An arginine projecting from a helix lay at the center of the site on the target, a bacterial rhodanese domain-containing protein, and both chains of an antibody Fv gathered around it. All structures and outcomes here were predicted by computation, and none was measured at the bench.

Target sequence: MYEITPAEAKARLEAGEAKLIDVRERVEWETARIEGSELVPMGDLRQELQRLEALAEESLLVIVCHHGVRSLRVVNWLRSQGVDNCVSMAGGIERWSTQVDAAVPRY

Starting Fv: VH: EVQLQESGPGLVKPGGSLSLSCAASGFTSDLTDFSWVRQTPERGLEWVAYIFTYFDQTYAPSTVKGRFTVSRDNAKNTLYLQMNSLTSEDTAVYYCAALDYGREIGFRYWGQGTLVTVSS VL: DIQMTQSPASLSASVGDRVTITCRASENIDIVLAWYQQKPGKSPKLLVYNANKLHEGVPSRFSGSGSGTDFSLTISSLQPEDFATYYCQHENMLSATFGSGTKLEIK

Antibody residues are marked VH or VL and numbered sequentially along each chain; unmarked residues belong to the target. At the start, that arginine, Arg73, formed salt bridges with VH Asp33 and VL Glu91 and a hydrogen bond with VH Tyr50.

VL N92K made predicted binding stronger and became the incumbent. In CDR-L3, VL Asn92 had held no steady contact, and the lysine merely brought a positive charge near Arg95, which does not explain a gain. The benefit may have been indirect: VH Glu104 acquired hydrogen bonds to the backbone of His66 and His67, and VL Leu94 settled against Arg73.

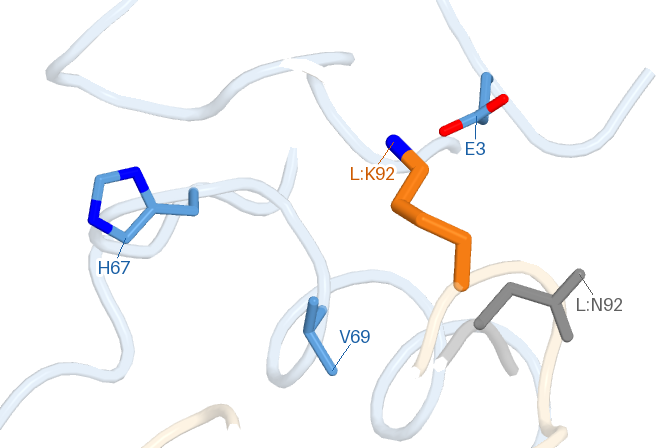
VL N92K with Glu3, His67 and Val69, showing the old side chain in gray, the new one in orange and target residues in blue. The close-ups each come from a single predicted structure, whose polar contacts are dashed; the discussion ignores those that don't recur across predictions.

VH D30E+F55L was expected to weaken the complex. Neither acid at VH position 30 engaged the target. In CDR-H2, VH Phe55 had rested against Met42, Leu45, Arg73, Val74 and Trp77, a largely hydrophobic patch, and the smaller leucine no longer reached Met42 or Arg73. Neighboring VH Tyr54 lost hydrogen bonds to the target backbone, and new contacts, including a salt bridge from VH Asp56 to Arg46, evidently did not compensate.

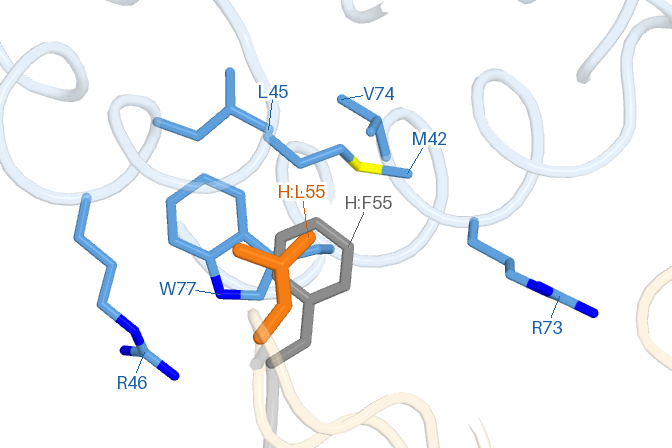
VH F55L with Met42, Leu45, Arg46, Arg73, Val74 and Trp77.

VH F55L + VL I29V appeared to impair modelled binding severely. The leucine again gave up Met42 and Arg73, and VH Tyr54 lost its hold on Arg46. VL position 29 made no lasting contact before or after, so the contacts left the size of the drop unexplained.

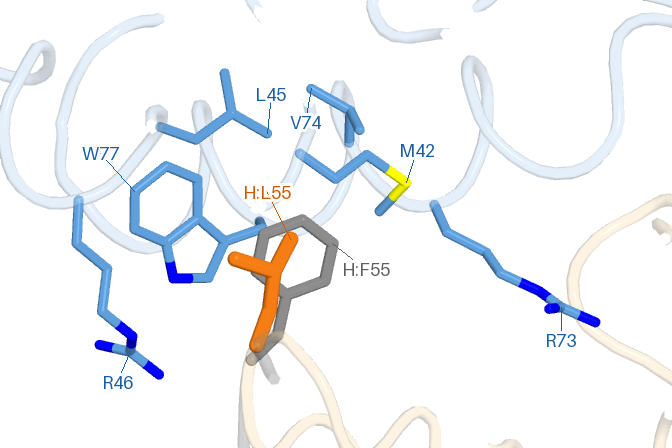
VH F55L beside target residues including Met42, Arg46 and Arg73.

The computed verdict on VH F55L alone was detrimental. Leucine retained Leu45, Val74 and Trp77, and VH Phe52 picked up Met42, but VH Tyr54 lost its bonds to the backbone of Gly43 and Arg46. This isolated the mutation's cost and suggested that the broad phenyl ring both covered the patch and helped position its neighbor.

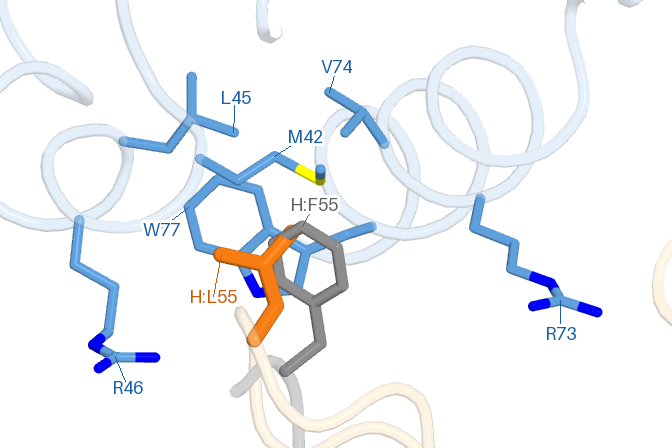
VH F55L amid Met42, Leu45, Val74 and Trp77.

In models of the complex, VH F55L+Q57M bound less favorably than the incumbent. VH Gln57 had touched Trp77 and hydrogen-bonded to Ser80; methionine kept the former and traded the polar bond for packing against Asn76. The leucine's lost contacts were not restored, and VH Tyr54 again shed hydrogen bonds.

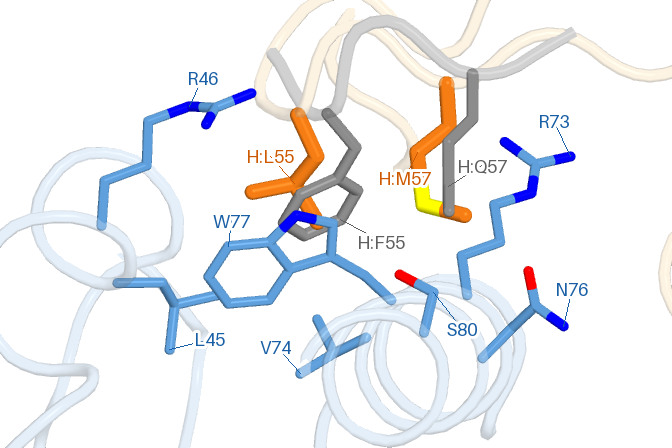
VH F55L+Q57M with Leu45, Val74, Asn76, Trp77 and Ser80.

VH F55L + VL L94I made predicted binding much weaker. VL Leu94 had lain against Leu72, Arg73 and Asn76, whereas isoleucine, which branches closer to the backbone, missed Leu72. That change of shape may have compounded the familiar CDR-H2 losses, even though VL Met93 took up contact with Leu72.

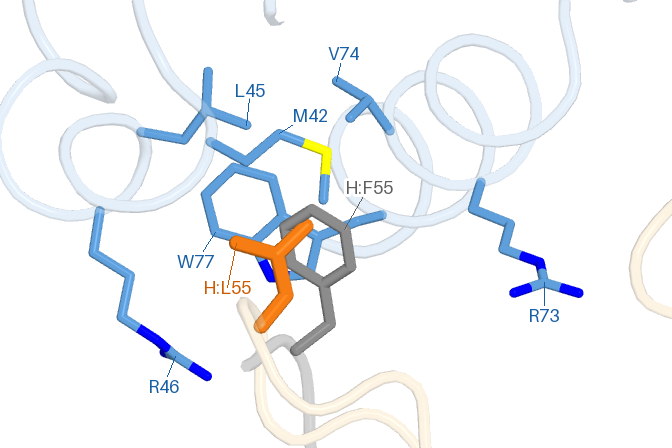
VH F55L near Leu45, Arg73, Val74 and Trp77.

VH Y54L was expected to weaken the complex. The tyrosine had lain along Gly43 and Arg46 and hydrogen-bonded to their backbone. Leucine touched Met42 and Gly43 and kept a bond to Arg46 through its own backbone, but its side chain could offer none. VH Phe55 also slipped off Met42, Arg73 and Val74, suggesting that the two aromatics supported each other.

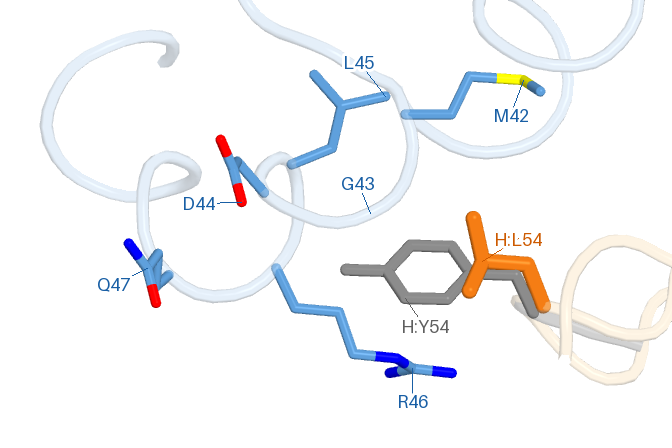
VH Y54L beside the target stretch from Met42 to Gln47.

VH L31A+Y54G appeared to impair predicted binding greatly. VH Leu31 had met Gly43, while alanine only grazed Glu25. Glycine at VH position 54 surrendered the tyrosine's packing and hydrogen bonds for a faint contact with Arg46. Both truncations probably left the surface around Gly43 uncovered, though their shares of the loss could not be separated.

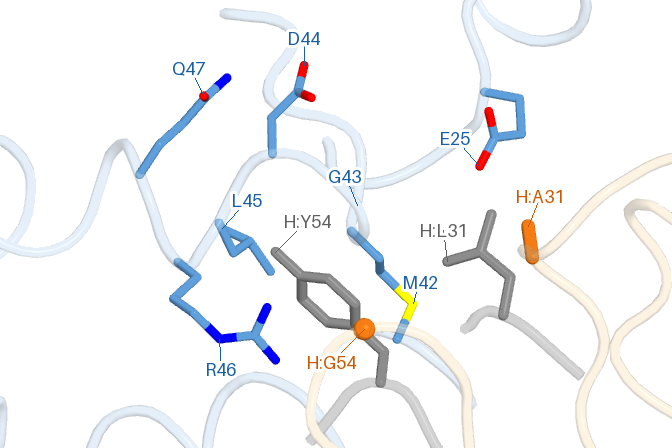
VH L31A+Y54G with Glu25 and the stretch from Met42 to Gln47.

The computed verdict on VL I31V+M93Y was beneficial, and both mutations joined VL N92K in the incumbent. VL Met93 had only brushed Leu72, whereas tyrosine packed against both Leu72 and Glu3. Valine at VL position 31 kept the isoleucine's contact with His67 but dropped Glu94. The ring's broader surface was a plausible source of the gain, but neither mutation was tried alone.

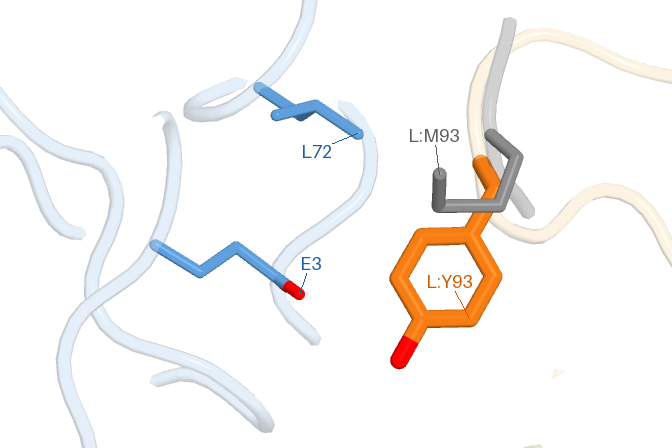
VL M93Y with Glu3 and Leu72.

In the modelled complex, VH D33A + VL A96F bound more favorably than the incumbent and replaced it. Alanine removed the salt bridge from VH Asp33 to Arg73, and VL Phe96 just reached that arginine, where VL Ala96 had made no steady contact. VH Tyr101 gained a hydrogen bond to Arg73 and VL Glu91 met Val69, while VL Val31 and VL Tyr93 let go of His67 and Glu3, respectively. With VL Glu91 still pairing with Arg73, a second acid may not have repaid the cost of shedding its water, although the phenylalanine could equally have been responsible.

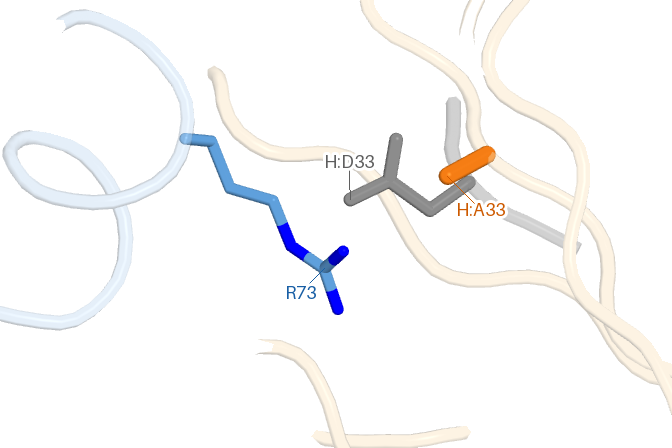
VH D33A beside Arg73.

VH F55A+G102T made predicted binding far weaker. Of the phenylalanine's contacts with Met42, Arg73, Val74 and Trp77, alanine retained only the last. In CDR-H3, VH Gly102 had skimmed Glu25, and the threonine's backbone instead bonded to Arg70. That bond probably counted for little against an emptied hydrophobic patch, consistent with the leucine variants.

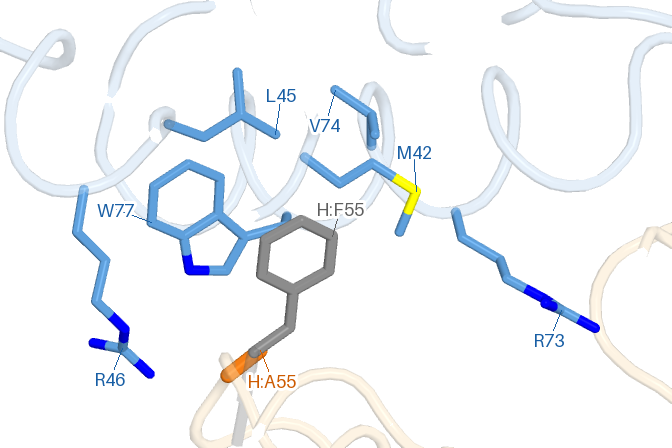
VH F55A with Met42, Arg73, Val74 and Trp77.

VH Q57E+Y59E was expected to leave the complex about as stable, so the incumbent stayed. VH Gln57 had by then only glancing contacts, and glutamate there formed a salt bridge with Arg73 and a hydrogen bond with Asn76. Glutamate at VH position 59, however, lost the tyrosine's bond to Asn76. Gain and loss may have cancelled.

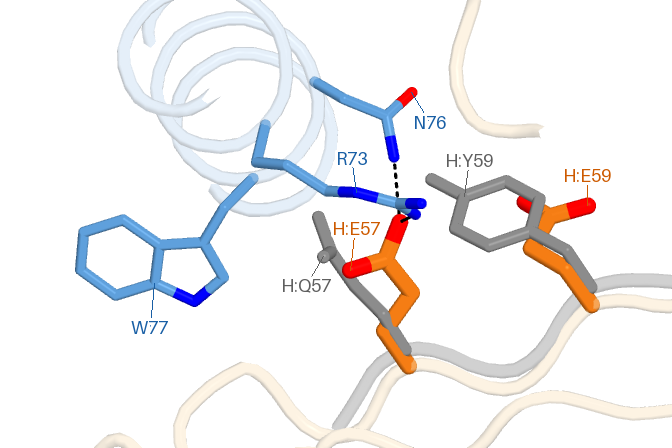
VH Q57E+Y59E with Arg73, Asn76 and Trp77.

VL K92E appeared to have essentially no effect on modelled binding and was not kept. The reversal removed the like charge near Arg95 and added a bond from the glutamate's backbone to Arg73, but VH Tyr59 lost Asn76, and VL Leu94 lost Arg73 and Asn76. Since either charge served, the earlier gain from lysine probably did not rest on its being positive.

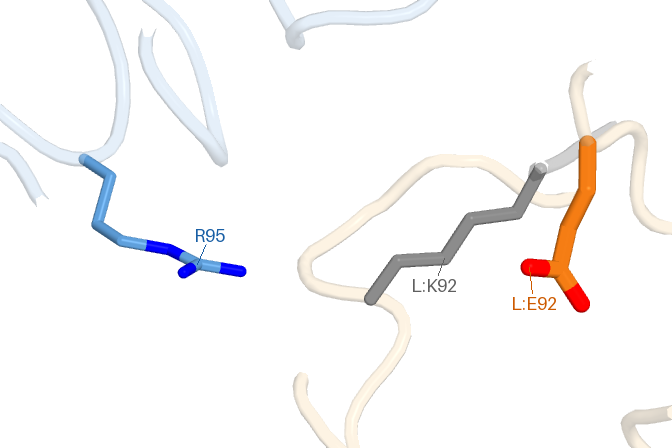
VL K92E beside Arg95.

The computed verdict on VH L31P+E104T was strongly detrimental. VH Glu104 had formed a salt bridge with Arg70 and a hydrogen bond with His66; the short, neutral threonine only leaned on Val69. Proline forfeited the packing of VH Leu31 against Met42 and Gly43, and VH Tyr54 loosened too. Either mutation could have caused much of the damage.

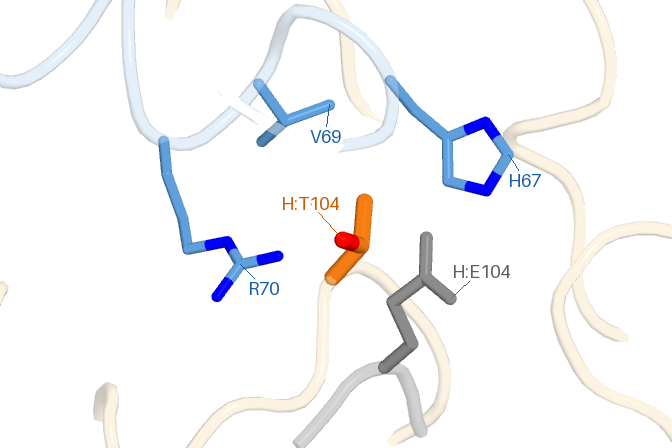
VH E104T with His67, Val69 and Arg70, the old binder overlaid on the new pose.

In models of the complex, VH Y50I+Y54S bound far less favorably than the incumbent. VH Tyr50 had both flanked Arg73 and hydrogen-bonded to it, and isoleucine did neither. Serine kept a hydroxyl at VH position 54 but was presumably too short to reproduce the tyrosine's bonds to the backbone of Gly43, Leu45 and Arg46. VH Tyr101 also lost its bond to Arg73.

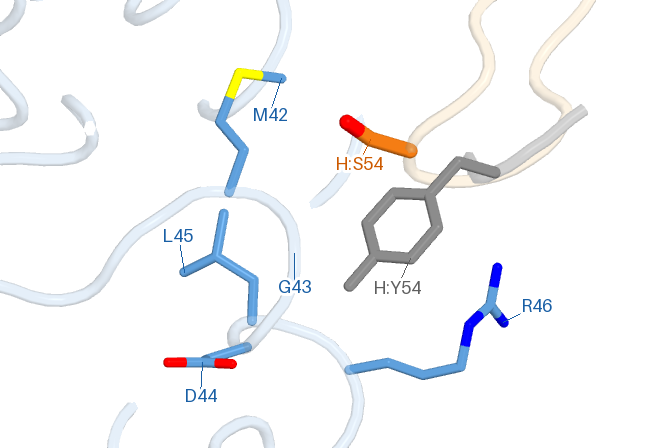
VH Y54S beside the stretch from Met42 to Arg46.

VH Y50V + VL N50R made predicted binding much weaker. Valine lost the tyrosine's contacts with Arg73, and the bond from VH Tyr101 disappeared again. At VL position 50, arginine merely brushed His67, as asparagine had. The missing tyrosine was the likelier cause, although adding positive charge toward an arginine-rich site may also have hurt.

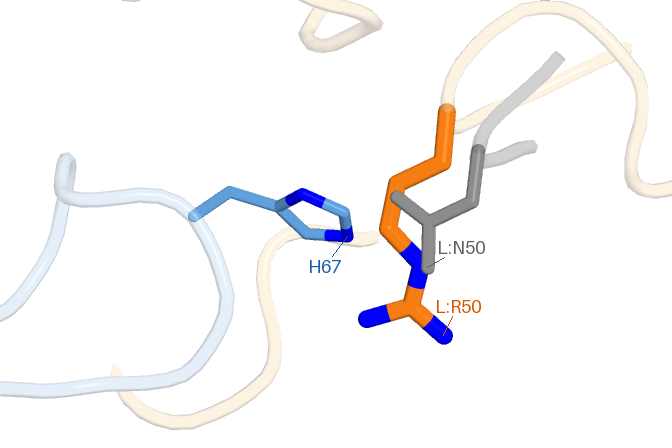
VL N50R beside His67.

The best design overall carried VH D33A and VL I31V+N92K+M93Y+A96F. It was predicted to bind far better than the starting Fv, and its interface was modelled with confidence.

Final Fv: VH: EVQLQESGPGLVKPGGSLSLSCAASGFTSDLTAFSWVRQTPERGLEWVAYIFTYFDQTYAPSTVKGRFTVSRDNAKNTLYLQMNSLTSEDTAVYYCAALDYGREIGFRYWGQGTLVTVSS VL: DIQMTQSPASLSASVGDRVTITCRASENIDVVLAWYQQKPGKSPKLLVYNANKLHEGVPSRFSGSGSGTDFSLTISSLQPEDFATYYCQHEKYLSFTFGSGTKLEIK

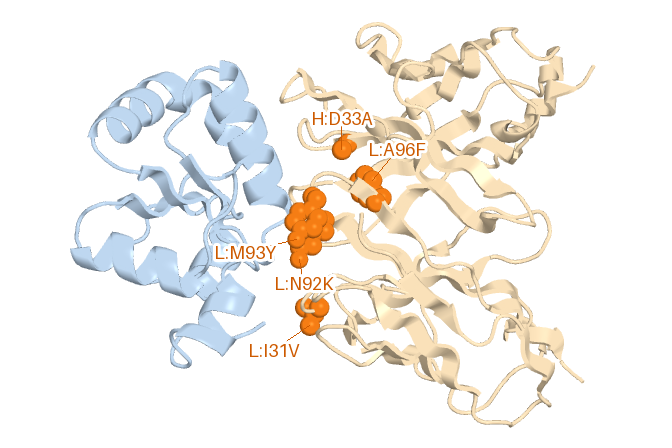
The final complex, with the target pale blue, the Fv pale orange and side chains that differ from the start as orange spheres.

The predictions favored a binder that surrounded Arg73 with hydrogen-bonding aromatics, VH Tyr50 and VH Tyr101, alongside an acid at VL Glu91 and a leucine at VL position 94. The clearest preferences, each supported by a single mutation, were for VH Phe55 over the Met42, Val74 and Trp77 patch and VH Tyr54 along the backbone from Gly43 to Arg46. Paired mutations supported, less directly, keeping hydrophobic VH Leu31 near Met42 and acidic VH Glu104 against Arg70, and adopting VH Ala33 with VL Phe96 and VL Val31 with VL Tyr93. VL position 92 accepted a long side chain of either charge. The models argued against shrinking the aromatics at VH positions 50, 54 and 55, even to other hydrophobic residues, and against assuming that another salt bridge to this basic surface would improve the design.